Designing a nanobody against a Streptomyces acyl carrier protein

The surface that the nanobody covered on this Streptomyces acyl carrier protein was mostly helical. One stretch offered a serine, several hydrophobic side chains and a glutamate, while a second, running from a helix into a loop, was rich in acidic residues. All structures here were computer models, and every effect on binding was predicted from them rather than measured.

Target: MTNVDMRISDILTGKLDVDPADVTPGASFEDLGLDSLAIVEFTEILQETFEVTFTDDDVSEVDSLADVSTLLRRRGVDV

Starting nanobody: QVQLQESGGGLVQPGGSLRLSCAASGTGAVLYLMGWYRQAPGKERELVASIRFSGTTKYAESVEGRFTISRDNVKNTLYLQMNSLKPEDTAMYYCRDMLRKSWGQGTQVTVSS

A model of the two together, with the target as the first chain:
Amino acid sequence: MTNVDMRISDILTGKLDVDPADVTPGASFEDLGLDSLAIVEFTEILQETFEVTFTDDDVSEVDSLADVSTLLRRRGVDV
Amino acid sequence: QVQLQESGGGLVQPGGSLRLSCAASGTGAVLYLMGWYRQAPGKERELVASIRFSGTTKYAESVEGRFTISRDNVKNTLYLQMNSLKPEDTAMYYCRDMLRKSWGQGTQVTVSS
Repeated sequence: MTNVDMRISDILTGKLDVDPADVTPGASFEDLGLDSLAIVEFTEILQETFEVTFTDDDVSEVDSLADVSTLLRRRGVDV
Repeated sequence: QVQLQESGGGLVQPGGSLRLSCAASGTGAVLYLMGWYRQAPGKERELVASIRFSGTTKYAESVEGRFTISRDNVKNTLYLQMNSLKPEDTAMYYCRDMLRKSWGQGTQVTVSS
């Protein structure tokens, strides 16, 4: 488990009340129980935590936690 | 399932203005991230402007200062006010629910003298 993956999991479980048992790399936002508002909040927390900026197009293209990790790497976040 | 219907396109002279509308139906859920995209002939579809339920907006550099995205949360309607139109704004314009990844059918905007 990478440092980035641990930090993402901490955000989901600690700030968004996601069940830790549901946090897997292939989990979709629906699998995590996140509605549209929670997805918006999650992306805002990610941007603040990792000091990156996502376009709204970026947000619209991610569907799973693996996609989030990929987007962060493309924005220069090193694990 | 959300259904999106655009209207307000047409033919306009350079320097003119148009206001596009997008009516959303088929859902009781809040539409938290909405956007306008456009596709010019021979080009890829591109994001023009987006708006969050909070009212926060973002614009493509090519339209900033000329276009204004807005929303009426009571009517569940998205708007794009387009001012100072140029021939390069000619495109099919699409409304999108960006989190549900739903598209409207599109409305044509043609800017020509």

Residues were numbered sequentially along each chain, not by an antibody scheme. At the start, binder L33, S50, R52, K58 and M98 surrounded target D56, and the binder's framework residues Y37 and L47 met target D57. Binder Y32 and L99 lay against target S36, while binder R96 and K101 reached the target between S60 and D63. Each mutant was made from the best design so far and compared with it.

The first mutant combined S50D with L99N and ranked lower, so the starting design stayed. Binder S50 in CDR2 had hydrogen bonded to target D56, and L99 in CDR3 had rested against target S36. The mutant could not be placed reliably on the target. An aspartate beside D56 would probably be repelled, and asparagine offers less nonpolar surface than leucine, so either mutation could have been responsible.

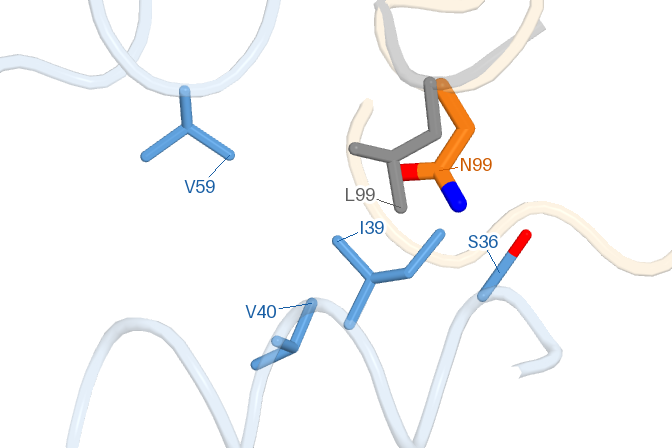
L99N on the earlier design's pose near target S36, I39 and V40, with the old side chain gray, the new one orange and target residues blue. Here and below, any dashes link polar atoms that lie close in one sampled model; the discussion ignores those that don't recur across predictions.

Y32A with T56S was predicted to boost binding greatly, and both mutations were carried forward. In CDR1, alanine kept the tyrosine's contacts with target S36 and L37. Binder V30 and F53 now also met L37, and V30 gained a backbone hydrogen bond to S36, although binder R96 lost its salt bridge to target E61. Binder position 56 made no lasting contact before or after. Removing the bulky ring plausibly let the loops settle closer, though Y32A was not tested alone.

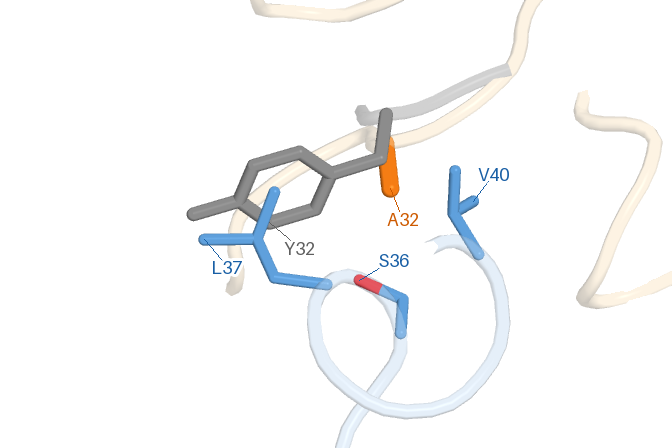
Y32A beside target S36, L37 and V40.

With A32V and L33F, computed binding went down sharply. Binder A32 had lain against target S36 and L37, and its neighbor L33 against target D56 and V59. Both replacements added bulk and may have crowded CDR1, but no dependable model of the complex emerged to show it.

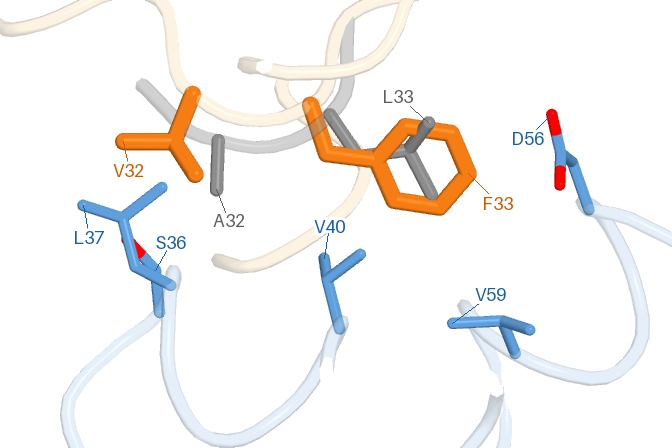
A32V and L33F on the earlier design's pose, with target S36, L37, D56 and V59.

The mutant carrying V30G and F53E ranked far lower. Binder V30 and F53 had both covered target L37, and without them the binding orientation was uncertain. Glycine removes the side chain and loosens the backbone, while glutamate brings a charge toward a leucine, so the pair probably stripped away useful hydrophobic cover.

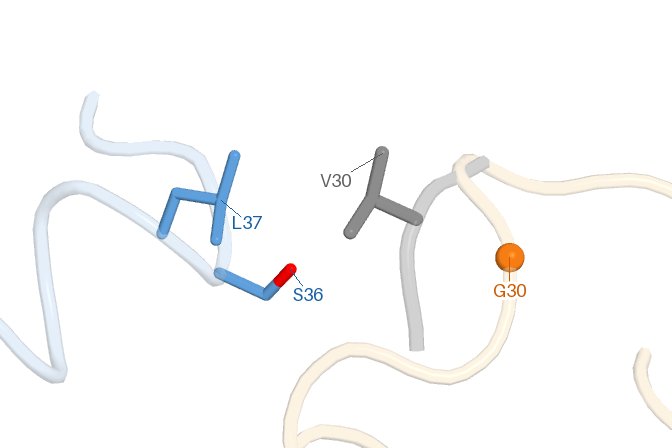
V30G on the earlier design's pose, beside target S36 and L37.

Predicted affinity increased with L99V and R100K, and this mutant became the best design so far. Valine met target S36 and I39 just as leucine had, and lysine, like arginine, only grazed S36. The backbone hydrogen bond from binder V30 to S36 disappeared. These contacts did not explain the gain, but they showed that a smaller hydrophobic residue could serve at position 99.

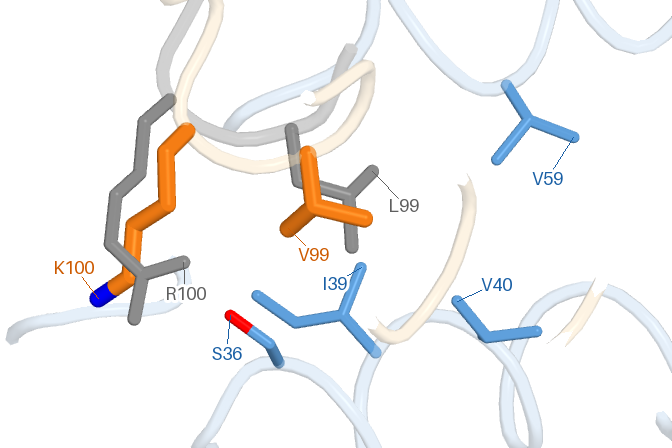
L99V and R100K near target S36, I39, V40 and V59.

Together, L33K and K58Y were predicted to diminish binding greatly. Binder L33 had touched target D56 and V59, and K58 in CDR2 had formed a salt bridge with D56. The new contacts could not be established. Tyrosine cannot supply the lost charge, and lysine at 33, although near an aspartate, may have been a poor partner for the nonpolar V59.

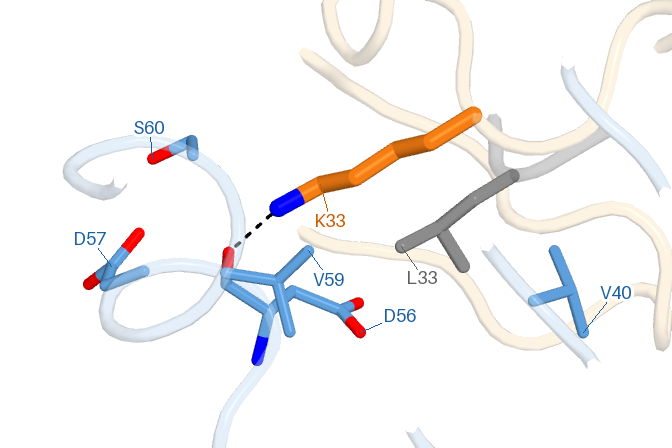
L33K among target V40, D56, D57, V59 and S60.

The next mutant, L33I with R52K, ranked far lower. Binder R52 had lain against target V40 and formed salt bridges with target E44 and D56, linking the two helical stretches. Lysine keeps the charge but lacks arginine's broad, forked end, and isoleucine branches closer to the backbone than the leucine that had fitted against D56 and V59. Shape may therefore have mattered, though the mutant's placement was too uncertain to tell.

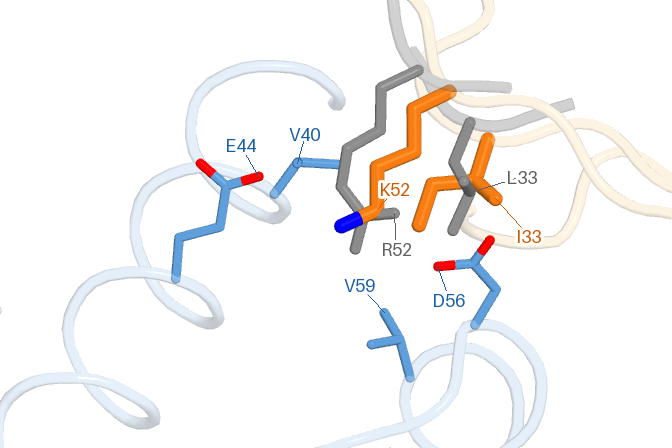
R52K and L33I with target V40, E44, D56 and V59.

When A32S was paired with L33K, predicted affinity decreased steeply. The mutations put a hydroxyl where binder A32 had met target S36 and L37, and a charge where L33 had met target D56 and V59. No reliable complex was obtained, possibly because burying polar groups here cost more in lost hydration than it returned.

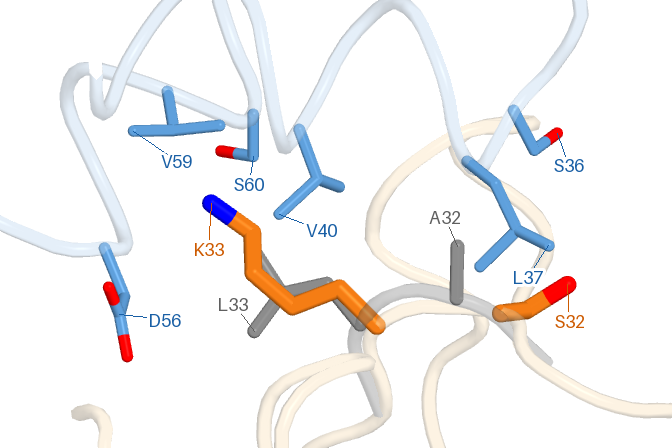
L33K and A32S on the earlier design's pose, with target S36, L37, D56 and V59.

R52Y with V99D sent computed binding far down. Tyrosine could not reproduce the arginine's salt bridges to target E44 and D56. Aspartate replaced a valine lying against target S36 and I39, bringing negative charge to a partly hydrophobic spot on an acidic protein. Either could account for the loss, and the model offered no trustworthy arrangement to inspect.

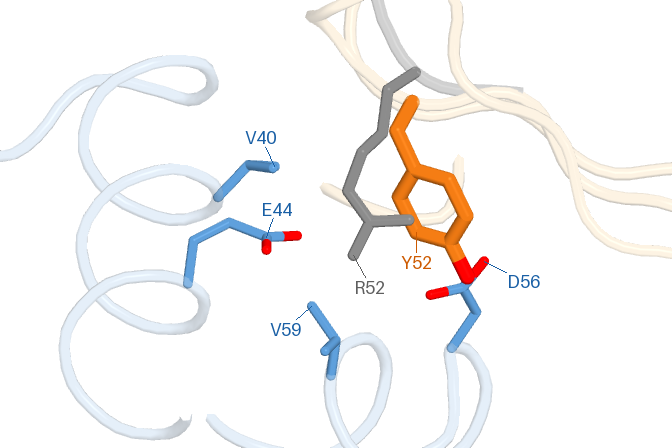
R52Y on the earlier design's pose, near target V40, E44 and D56.

A mutant with S50R and R96Q was predicted to bind much worse. Binder S50 had hydrogen bonded to target D56, and R96 in CDR3 to target S60, while the mutant's contacts remained unresolved. Arginine complements aspartate in charge but may not have fitted a space occupied by serine, and glutamine removed a positive charge near the acidic stretch.

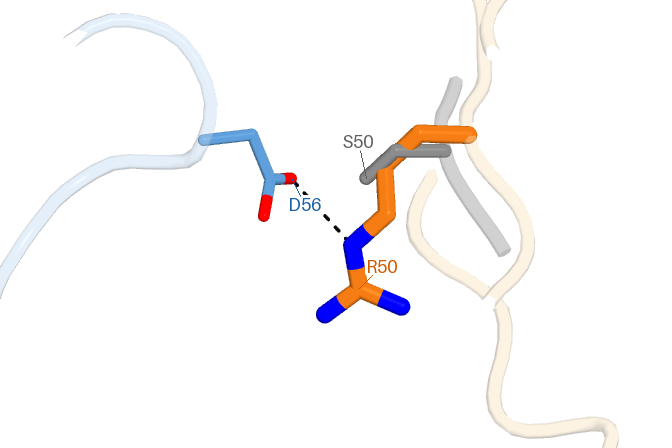
S50R beside target D56.

L33F, this time with K100N, ranked far lower. Phenylalanine kept the contacts with target D56 and V59 and added target V40, while asparagine brushed target S36 as lysine had. Elsewhere, binder A32 lost contact with target L37, and binder L47 with target D57. The larger ring may have propped the surfaces apart, a reminder that a local gain in contact can come with losses across an interface.

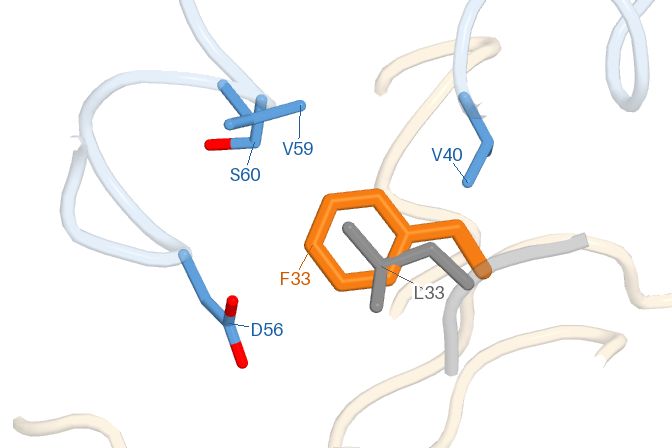
L33F with target V40, D56, V59 and S60.

Predicted affinity decreased greatly with S50F and K101S. Binder K101 had hydrogen bonded to the backbone of target S60 and formed a salt bridge with target D63, and serine has neither its reach nor its charge. Phenylalanine at 50 removed the hydroxyl that had bonded to target D56. Without a credible model of this complex, both remained plausible causes.

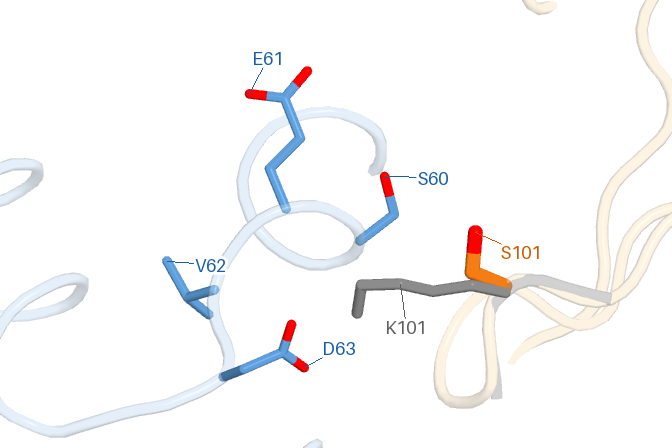
K101S on the earlier design's pose, beside target S60, E61, V62 and D63.

The combination of L33M and R96N was predicted to diminish binding severely. Methionine is hydrophobic but may not have matched leucine's fit against target D56 and V59, and the short, neutral asparagine may not have reached target S60 as arginine did. The mutant's position on the target was too doubtful to check either idea.

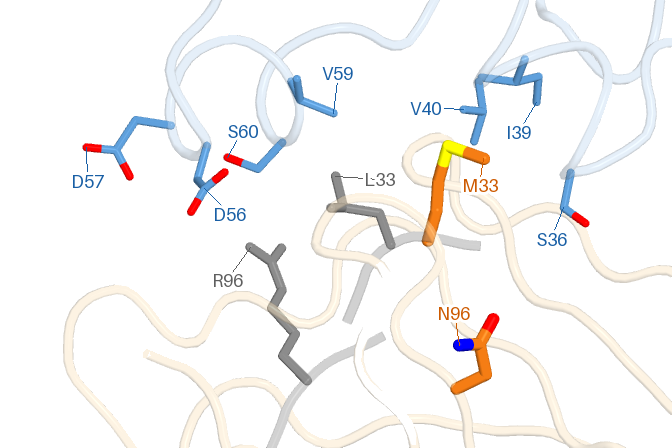
L33M and R96N near target V40, D56, D57, V59 and S60.

With A29S and V99I, computed binding went up, giving a new best design so far. Isoleucine retained valine's contacts with target S36 and I39 and extended to target V40. Binder position 29 had no persistent contact as either alanine or serine. Fuller coverage of the hydrophobic patch was thus the likelier explanation, although the mutations were not separated.

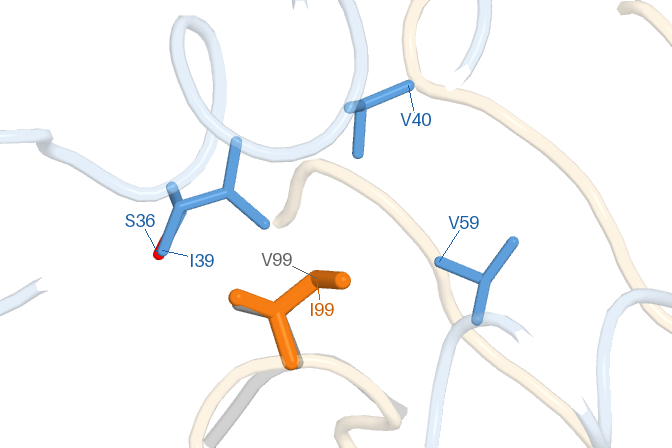
V99I with target S36, I39, V40 and V59.

The L33V and M98T mutant was predicted to bind much worse. Binder L33 had rested against target D56 and V59, and M98 in CDR3 against target D56 and S60. Both replacements were shorter and branched near the backbone, so they may have left gaps around D56, although their contacts could not be modelled with confidence.

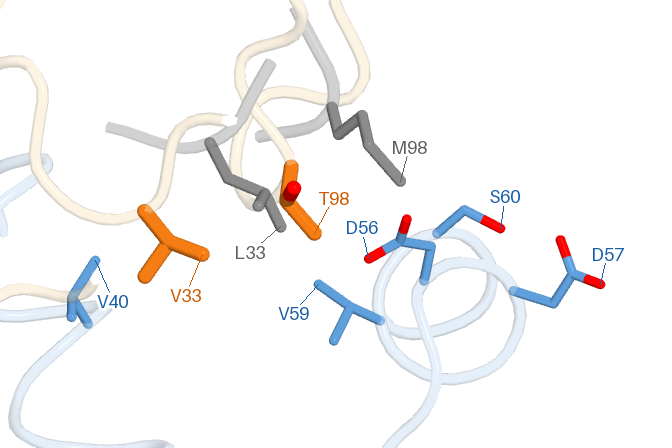
M98T and L33V near target D56, V59 and S60.

F53L with R96K left predicted affinity essentially unchanged, and the pair was not kept. Leucine took over phenylalanine's contact with target L37, lysine preserved the hydrogen bond to target S60, and binder M98 gained a backbone hydrogen bond to S60. Both positions appeared to tolerate a replacement of similar chemistry.

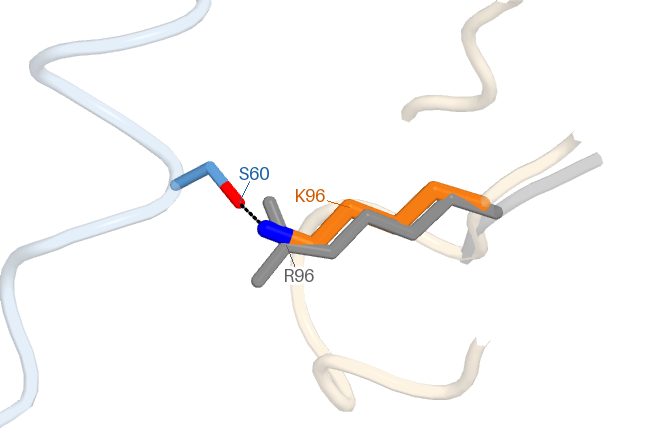
R96K beside target S60.

L33K combined with K58R ranked far lower. The original leucine had met target D56 and V59, and the lysine had paired with D56, but the mutant had no well-defined placement. Arginine preserved the charge at 58, which cast suspicion on L33K without clearing its partner.

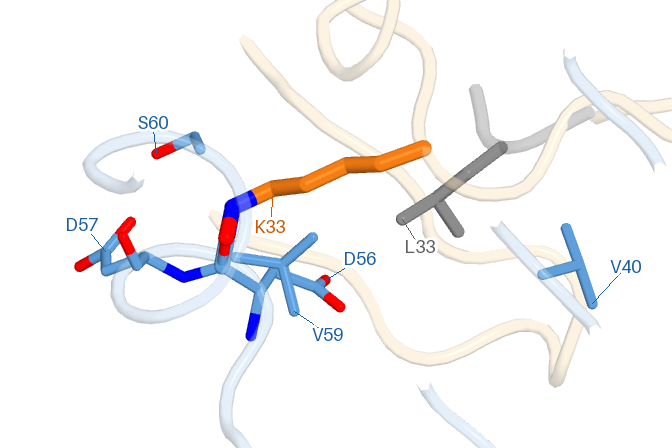
L33K near target V40, D56, D57, V59 and S60.

The best design overall was the mutant that introduced A29S and V99I. Relative to the start it carried A29S, Y32A, T56S, L99I and R100K. It was predicted to bind far better than the starting nanobody, and its interface was modelled with confidence.

Final nanobody: QVQLQESGGGLVQPGGSLRLSCAASGTGSVLALMGWYRQAPGKERELVASIRFSGSTKYAESVEGRFTISRDNVKNTLYLQMNSLKPEDTAMYYCRDMIKKSWGQGTQVTVSS

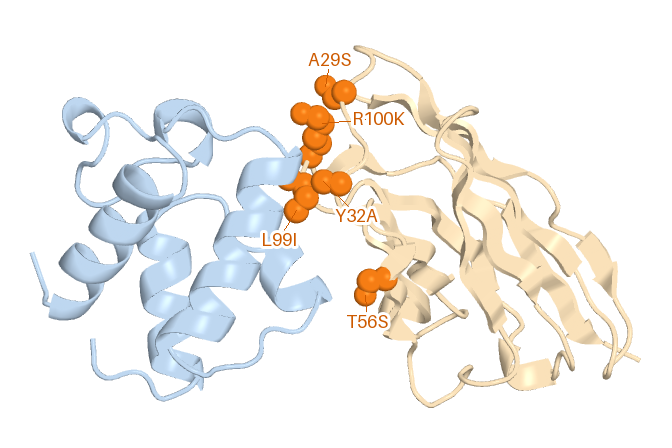
The final complex, with the target pale blue, the binder pale orange and side chains that differ from the start as orange spheres.

On the target's hydrophobic stretch, the predictions favored nonpolar side chains of suitable size. These were alanine rather than tyrosine at binder position 32, valine at 30 and phenylalanine or leucine at 53 around target L37, and isoleucine at binder position 99 against target S36, I39 and V40. Toward the acidic residues they favored positive charges and hydrogen bond donors: binder R52 for target E44 and D56, K58 and the small S50 for target D56, arginine or lysine at 96 for target S60, and K101 for target D63. Binder L33 and M98 supplied packing around target D56, while binder Y37 and L47, never mutated, met target D57.

Because mutations came in pairs, the cautions about single positions were inferences. The most consistent was to keep binder L33, since every mutant that replaced it ranked far lower, even with another hydrophobic residue. The predictions also argued against bulk or negative charge at 50, polar or acidic residues at 99, and losing the positive charge at 52, 58, 96 or 101. Mutants that added positive charge at 33 or 50 fared poorly too, so even on this acidic target the predictions favored charge only where the side chain also seemed to fit.